# Tuning a nanobody against a Gti1/Pac2 family protein

Target sequence: MPLSGTTADVQPFYGYVDTTEDALRLIEAARRGVLPRVTRRFNELERRSMIRSGAVFVFSVEESGIKRWTEGLTWSQSRISGNFLIYREVADRNILRSSHQVSDSSDGSQSGHPVESHITLKPNGLIKKASTITVKINGSDHHLISYFTQEDVHSGRLHRPTSRSDLMALKIPAELLQSANFRYPLKLDGQRIGISQL

Starting nanobody: DVQLVESGGGLVQPGGSLRLSCAASESDVSLYPNAWYRQGPGEQRELVAVIFPDGKRLYADSVKGRFTISRDNAKNMVYLLMSNLRPEDTAVYYCNRLMGRPWGQGTQVTVSS

This is the structural model for those sequences.
């Protein structure tokens, strides 16, 4: 199936990627052509339009030419959470309010304060959740990037992939699971208190 | 399935106006970002305008101030009002959900004196 110009109905997923299984399901859906893949670097209007709460992107370097995913926003230091790196959007260069707070993500991490050029988090700013797993499809490593706001998740406005019956009908192939480079074991990810501790 | 049909293109002189229409048959245009794209001769398809569910609108710098995207939720339609058209606006125009597929046939806009 050609990546671009396919005649099959391909509708983006907008929602919340919570677990590693959520991410794997979306990558498999993109492999099958149920969801779109990114085929080239976004220009400025595309970035402003596409990078928003609920957005999810799947891509490989080979298909897209994107070696490093960037969108022109300013982010906090990454934090590792399971098989994801978490970044929070920064508003301006105000002084951090406390040395024991870096980017008050609810993940419980607190750095000994290095001065980050007076960084202040954007109120209800975007949170970028980047999969640390890579999934090999046809010899190419695929990545997943997702975005949300705390308000959209807490309000229930963003739904997980589990809300779409077409996505839940997909079986995640054993070969895909074997090819993934997990940082955190899949079994434990799904069995943590409240599979999403949100 | 989402099916979107573009119409309203034509031949106009520089400075003229056209209104493009996008009829959606399967999904509520108010629930997702809807976009107009265009593809000029020998060029890649480019995003021109977006309207979001909350009504926010974004435009490419090349058309800002001249083009207006809008929607009519009751008719399930998305529109692109193009004013003060220039020869470089000549393209096939497509509507779609942001990042959606497939692409329709599009509607040709030709700006020529």
């Amino acid at each position: 199936m050609p990546l671009s110009g396919t005649t099959a109905d391909v509708q983006p997923f907008y929602g919340y990627v919570d677990t590693t299984e959520d991410a794997l399901r979306l990558i498999e859906a993109a492999r099958r052509g149920v969801l779109p893949r990114v085929t080239r670097r976004f220009n400025e209007l595309e970035r402003r339009s596409m990078i928003r709460s609920g957005a999810v992107f799947v891509f490989s370097v080979e298909e897209s030419g994107i070696k490093r995913w960037t969108e022109g926003l300013t982010w906090s230091q990454s934090r590792i959470s399971g098989n994801f790196l978490i970044y929070r959007e920064v508003a301006d260069r105000n002084i951090l309010r406390s040395s024991h707070q870096v980017s008050d993500s609810s993940d419980g991490s607190q750095s000994g304060h290095p001065v980050e050029s007076h960084i202040t988090l954007k109120p209800n700013g975007l949170i970028k959740k980047a999969s640390t797993i890579t999934v090999k499809i046809n010899g190419s490593d695929h990545h997943l990037i997702s975005y949300f706001t705390q308000e959209d998740v807490h309000s229930g406005r963003l739904h997980r992939p589990t809300s779409r019956s077409d996505l839940m009908a997909l079986k995640i192939p054993a070969e895909l699971l074997q090819s993934a480079n997990f940082r955190y074991p899949l079994k434990l990810d799904g069995q943590r208190i409240g599979i999403s501790q949100l | 399935d989402v099916q979107l049909v573009e119409s309203g293109g034509g031949l106009v002189q520089p400075g003229g106006s056209l209104r493009l229409s996008c009829a959606a048959s399967e999904s509520d245009v108010s629930l997702y970002p809807n976009a107009w794209y265009r593809q000029g001769p020998g060029e890649q398809r480019e995003l021109v305008a977006v309207i979001f569910p909350d009504g926010k609108r974004l435009y490419a710098d090349s058309v800002k101030g001249r083009f207006t995207i809008s929607r009519d939720n009751a008719k399930n339609m998305v529109y692109l009002l193009m004013s003060n058209l220039r020869p470089e606006d000549t393209a096939v125009y497509y509507c779609n959900r942001l990042m959606g597929r497939p692409w329709g046939q599009g509607t040709q806009v030709t700006v020529s004196s």

The target is a Gti1/Pac2 family-domain-containing protein from Agaricomycetes, possibly just one domain of it, and the binder is a 113-residue VHH. Residues are numbered sequentially along each chain, not by an antibody scheme. Every structure and binding outcome here comes from computation, and none from measurement.

The site comprises a loop running from target Ala8 to Tyr14, a helical face bearing Leu45, Glu46, Arg48, Ser49 and Met50, and nearby Pro36, Val38, Phe42, Arg52 and Phe57. At the start, the binder's CDR3 lies along the loop and reaches Met50 and Phe57. Its CDR2 and framework Leu47 meet the helix, while CDR1 rests against target Tyr14.

Each design adds substitutions to the incumbent, the best design so far. All substituted residues belong to the binder.

## 1. Tyr59→Phe and Leu98→Trp

After Tyr59→Phe in CDR2 and Leu98→Trp in CDR3, predicted affinity is lower. Position 59 only grazes the helix either way. Leu98 lies against target Ser49 and Met50 and makes a backbone hydrogen bond to Tyr14. Trp98 reaches Tyr14, Met50, Ala55 and Phe57, but the pose shifts, and both that bond and binder Arg101's bond to target Gln11 disappear. The indole may be too bulky, though the substitutions cannot be separated.

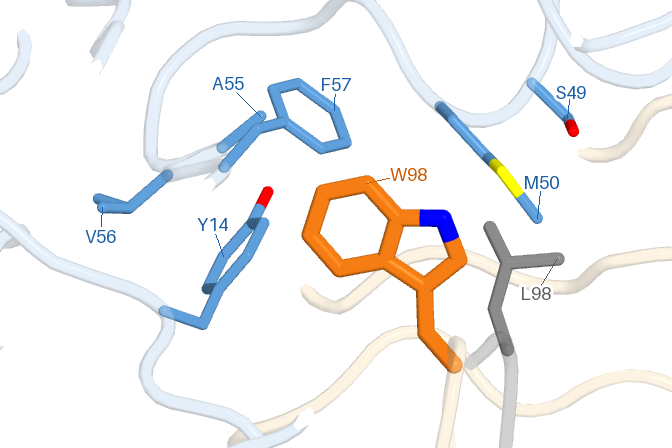
Leu98→Trp near target Tyr14, Ser49, Met50 and Phe57, with the old side chain gray, the new one orange and target residues blue. These views use one predicted model apiece and draw its polar contacts as dashes; only those that persist from model to model count as bonds in the text.

## 2. Arg101→Glu

I'd call Arg101→Glu in CDR3 a loss for predicted binding. Glutamate keeps the packing and main-chain pairing with target Val10, but the backbone hydrogen bond to Gln11 goes, as does binder Met99's contact with target Pro12. A long, positive side chain may better suit a loop that carries Asp9.

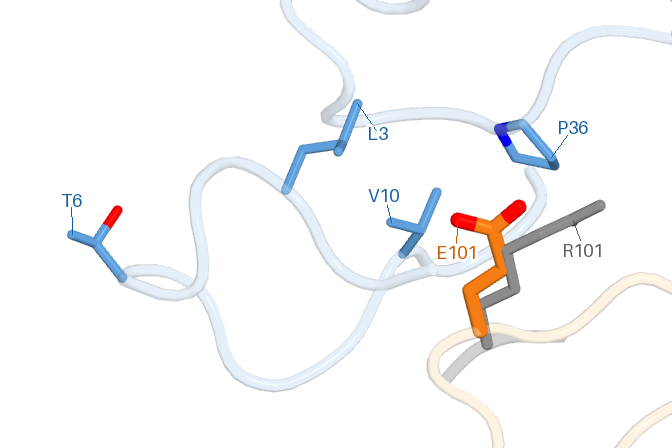
Arg101→Glu near target Thr6, Val10 and Pro36.

## 3. Tyr59→Ile and Pro102→Thr

With Tyr59→Ile and Pro102→Thr, modelled engagement falls far below the incumbent's, and the binder has no reliable placement. Tyr59 only brushes target Leu45 and Arg48, and Pro102 skims Thr7 through Asp9, so contacts explain little. Proline may help hold CDR3 in shape, but either substitution could be responsible.

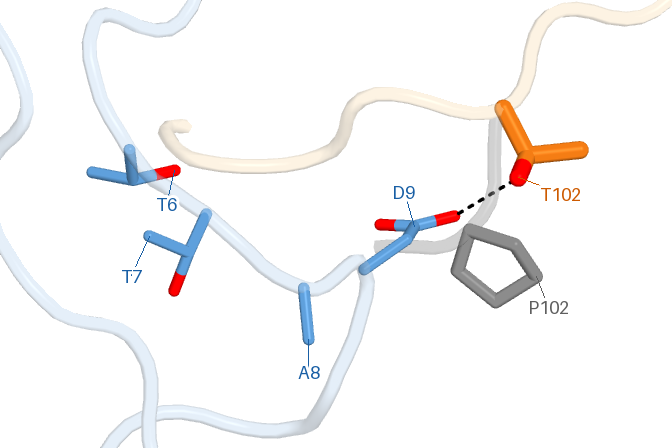
Pro102→Thr beside target Thr7, Ala8 and Asp9.

## 4. Leu58→Ala

After Leu58→Ala in CDR2, predicted affinity drops and the pose becomes uncertain. Leucine covers target Arg48 and Ser49, and a lone methyl group probably cannot fill that space. I infer that this face of the helix favors nonpolar bulk.

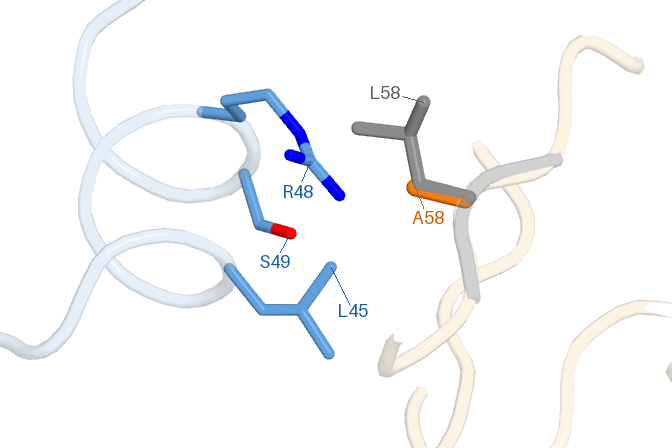
Leu58→Ala laid onto the earlier pose, beside target Leu45, Arg48 and Ser49.

## 5. Pro33→Gln and Phe52→Asn

I'd count Pro33→Gln in CDR1 with Phe52→Asn in CDR2 as a predicted win. Proline rests on target Tyr14, whereas glutamine hydrogen-bonds to the Ser49 backbone and lies along Arg52. Asn52 gives up phenylalanine's contacts with Ser49 and Arg52, and binder Val50 now meets Ser49. Removing the ring may make room for glutamine's amide, though neither substitution is tested alone. Both carry forward.

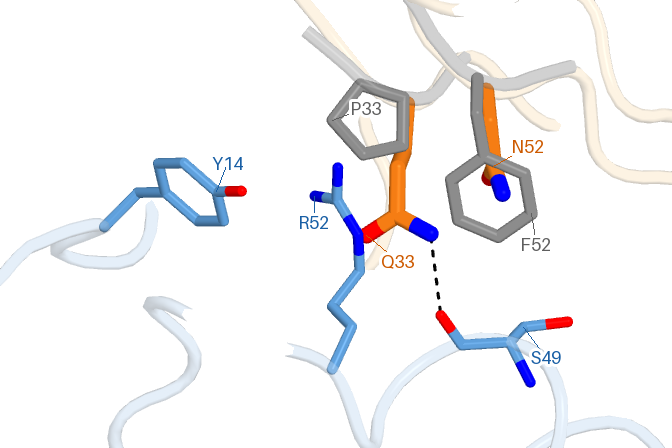
Pro33→Gln and Phe52→Asn near target Tyr14, Ser49 and Arg52.

## 6. Pro53→Tyr and Arg101→Gln

The computed effect of Pro53→Tyr in CDR2 with Arg101→Gln is a large reduction in engagement. Pro53 has only a glancing contact with target Arg52, while Arg101 pairs with Val10. The variant cannot be placed with confidence. Losing proline's rigidity or arginine's length and charge could each contribute.

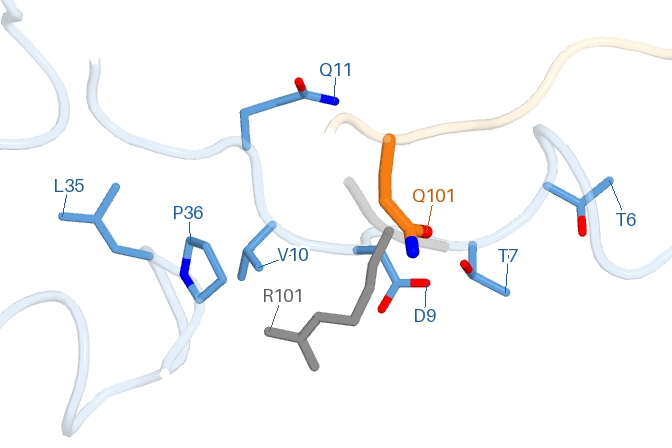
Arg101→Gln near target Asp9, Val10, Gln11 and Pro36.

## 7. Arg101→Val and Pro102→Phe

After Arg101→Val and Pro102→Phe, predicted affinity is much lower, with no dependable binding mode. These residues form the stretch of CDR3 that pairs with target Val10 and passes Asp9. A branched side chain followed by a large ring may distort it, even though the pairing itself uses only main-chain atoms.

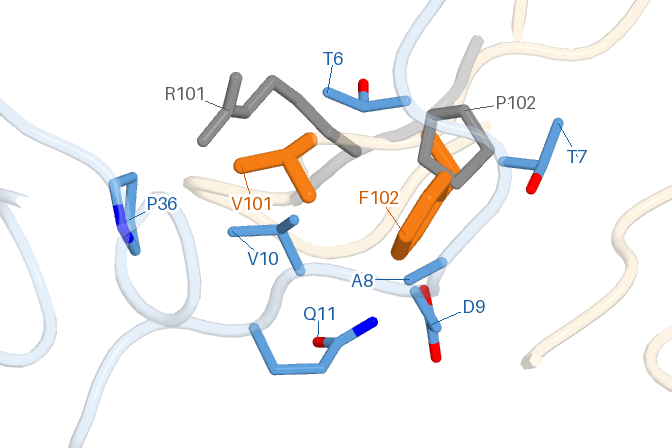
Arg101→Val and Pro102→Phe laid onto the earlier pose, along target Thr7 to Gln11.

## 8. Tyr59→Lys and Arg97→His

I'd judge Tyr59→Lys with Arg97→His in CDR3 a setback for predicted binding. In the incumbent, Tyr59 makes a backbone hydrogen bond to target Arg48, whereas Lys59 only grazes the helix. His97 stays against Gln11, as arginine does. The lost bond, or a positive charge near Arg48, could explain the drop, but histidine may share the blame.

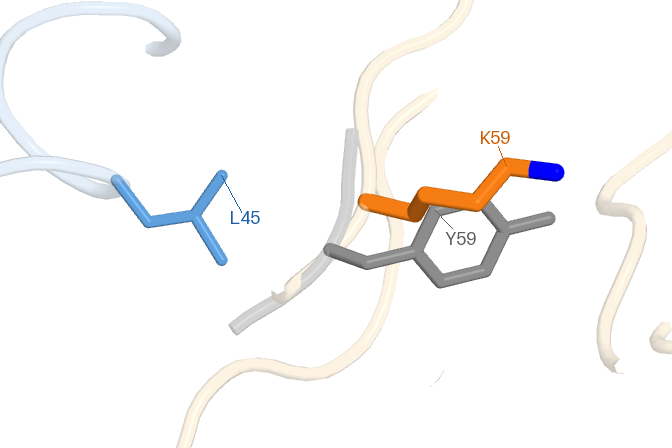
Tyr59→Lys beside target Leu45.

## 9. Leu98→Pro and Gly100→Asp

With Leu98→Pro and Gly100→Asp, both in CDR3, modelled engagement is sharply reduced and the pose is unresolved. Leu98 sits against target Ser49 and Met50, and Gly100 lightly touches Val10 and Pro12. Proline shortens the nonpolar side chain and constrains the backbone, while aspartate brings negative charge toward the Asp9 loop. Either could be costly.

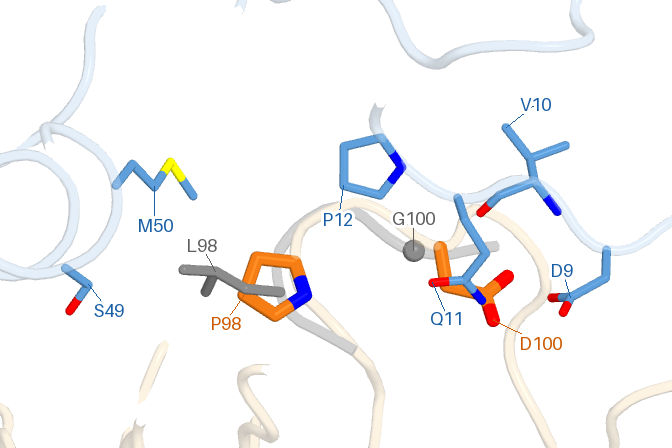
Leu98→Pro and Gly100→Asp laid onto the earlier pose, near target Val10, Pro12, Ser49 and Met50.

## 10. Gln33→Tyr

After Gln33→Tyr, predicted affinity is far lower and no convincing pose emerges. Glutamine's slim, flexible side chain lies along target Arg52 and bonds to the Ser49 backbone. Tyrosine can also hydrogen-bond, but its rigid ring probably cannot put the hydroxyl where the amide sits.

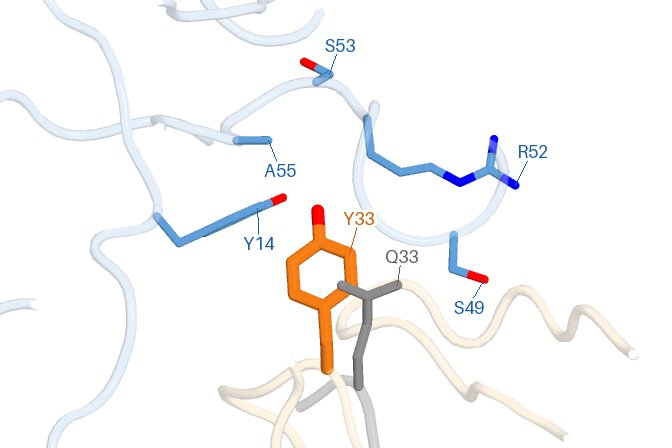
Gln33→Tyr near target Tyr14, Ser49 and Arg52.

## 11. Leu58→Phe and Tyr59→Trp

I'd call Leu58→Phe with Tyr59→Trp a gain for predicted binding. The partners are unchanged: Phe58 lies against target Arg48 and Ser49, and Trp59 keeps the backbone hydrogen bond to Arg48. A phenyl ring may cover the arginine more fully than leucine does, but the credit belongs to the pair. Both join the incumbent.

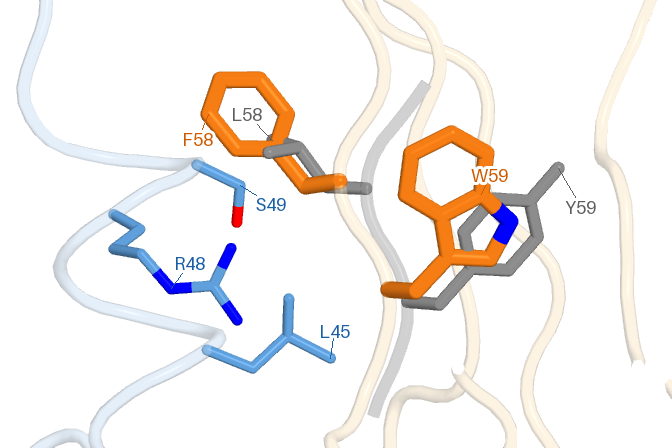
Leu58→Phe and Tyr59→Trp beside target Leu45, Arg48 and Ser49.

## 12. Gly100→Ser

The computed effect of Gly100→Ser is improved engagement. Glycine merely brushes target Val10, whereas serine hydrogen-bonds to Gln11. A small, neutral hydroxyl seems well matched to that amide. Binder Met99 loses its contact with target Pro12, which therefore looks dispensable. Ser100 is kept.

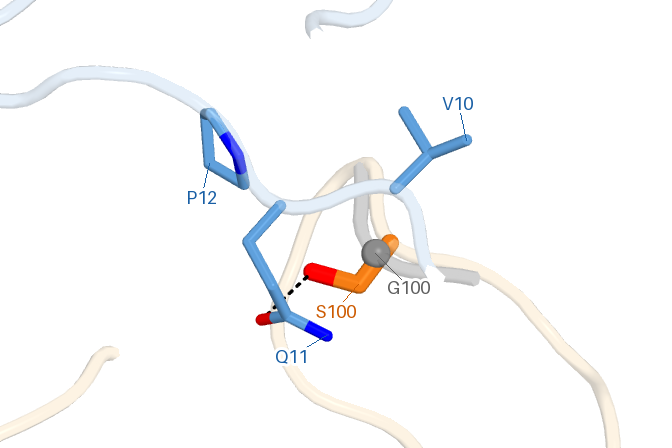
Gly100→Ser beside target Val10, Gln11 and Pro12.

## 13. Gln33→Phe

After Gln33→Phe, predicted affinity falls steeply and the binder's position is in doubt. In the incumbent, Gln33 hydrogen-bonds to target Tyr14, Arg52 and the Ser49 backbone, which a phenyl ring cannot do. Taken with the tyrosine result, this suggests a spot that needs a slender polar group.

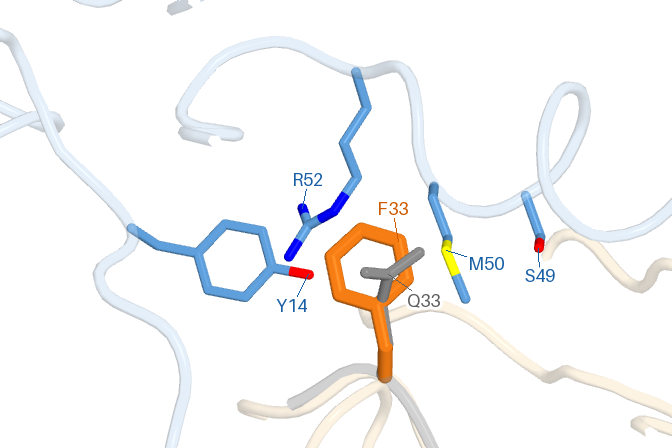
Gln33→Phe laid onto the earlier pose, near target Tyr14, Ser49, Met50 and Arg52.

## 14. Phe58→Asn and Arg97→His

I'd rate Phe58→Asn with Arg97→His a loss for predicted binding. Asn58 still meets target Arg48 but no longer covers Ser49. Arg97 hydrogen-bonds to Gln11 in the incumbent, while the shorter histidine hardly reaches it. Both positions give something up, so I cannot apportion the effect.

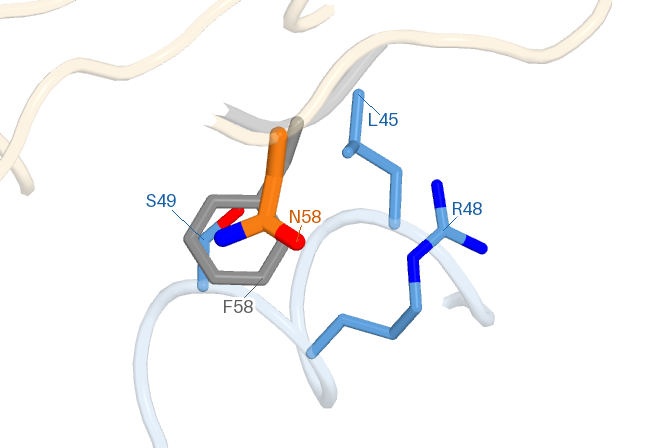
Phe58→Asn beside target Leu45, Arg48 and Ser49.

## 15. Phe58→Asp

With Phe58→Asp, modelled engagement is greatly reduced. Aspartate forms a salt bridge with target Arg48 and touches Leu45, but gives up the ring's packing against Arg48 and Ser49. The ion pair probably cannot repay the lost nonpolar cover and the cost of desolvating a carboxylate. This reading also fits the alanine and asparagine results.

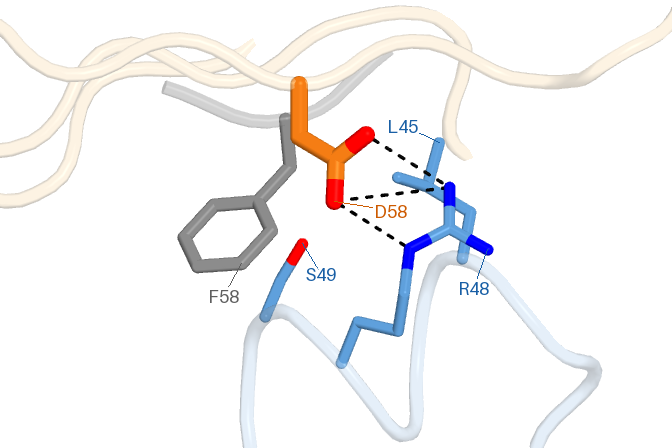
Phe58→Asp beside target Leu45, Arg48 and Ser49.

## 16. Pro53→Val and Met99→Gln

After Pro53→Val and Met99→Gln, predicted affinity is much lower, and no trustworthy pose remains. Met99, in CDR3, nestles among target Pro36, Met50 and Phe57, a nonpolar patch that offers an amide little. That is a plausible cause, but Pro53, despite only skimming target Arg52, may matter for the shape of CDR2.

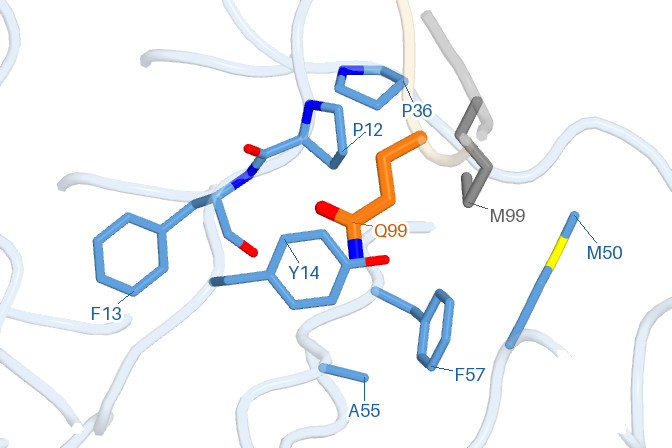
Met99→Gln laid onto the earlier pose, among target Pro36, Met50 and Phe57.

## 17. Gln33→Pro and Phe58→Leu

I'd call Gln33→Pro with Phe58→Leu, which restores both starting residues, a heavy loss for predicted binding. Proline touches target Tyr14 and Arg52 but makes none of glutamine's hydrogen bonds. Leu58 keeps phenylalanine's partners, yet neighboring Trp59 loses its bond to Arg48. Contacts gained by binder Tyr32, Pro53 and Arg101 do not compensate. I suspect the polar network at position 33, though this design does not isolate it.

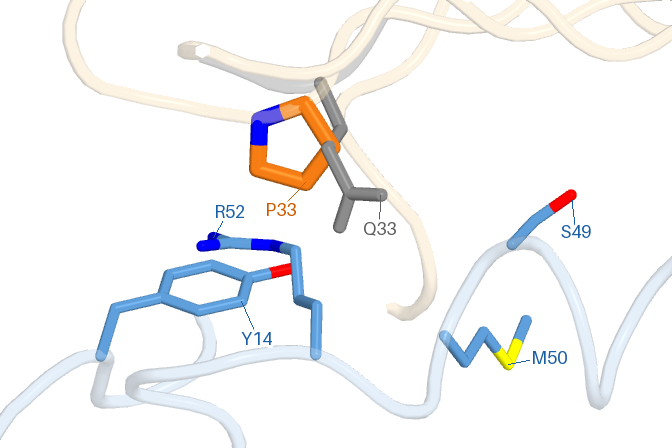
Gln33→Pro near target Tyr14, Ser49, Met50 and Arg52.

## The resulting nanobody

The best overall is design 12, carrying Pro33→Gln, Phe52→Asn, Leu58→Phe, Tyr59→Trp and Gly100→Ser. It is predicted to bind far better than the starting nanobody, with a confidently modelled interface.

Final sequence: DVQLVESGGGLVQPGGSLRLSCAASESDVSLYQNAWYRQGPGEQRELVAVINPDGKRFWADSVKGRFTISRDNAKNMVYLLMSNLRPEDTAVYYCNRLMSRPWGQGTQVTVSS

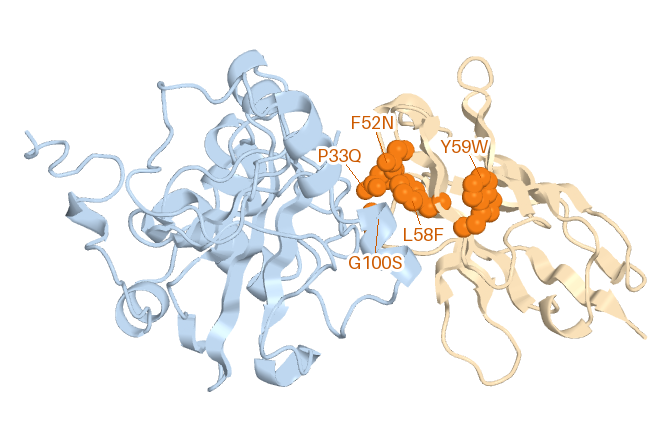
The whole final complex, with the target pale blue, the binder pale orange and side chains that differ from the start as orange spheres.

## What this target wants

At binder position 33, the predictions favor glutamine, whose slim polar side chain bonds to target Tyr14, Arg52 and the Ser49 backbone. Aromatic rings fare very poorly there.

Against the target helix, they favor a large nonpolar residue at 58 covering Arg48 and Ser49, best seen as phenylalanine alongside Trp59, whose backbone bonds to Arg48. Binder Leu47 and Val50 complete this face. Small or polar residues at 58 are best avoided, even one that forms a salt bridge.

In CDR3, the favored arrangement has nonpolar Leu98 and Met99 against target Met50, with Met99 also reaching Pro36 and Phe57. Long Arg97 and small, neutral Ser100 bond to target Gln11, and Arg101 pairs with Val10, where glutamate does less well. I would also keep binder Pro53 and Pro102, although the evidence for them, as for positions 97 to 99, comes only from paired substitutions.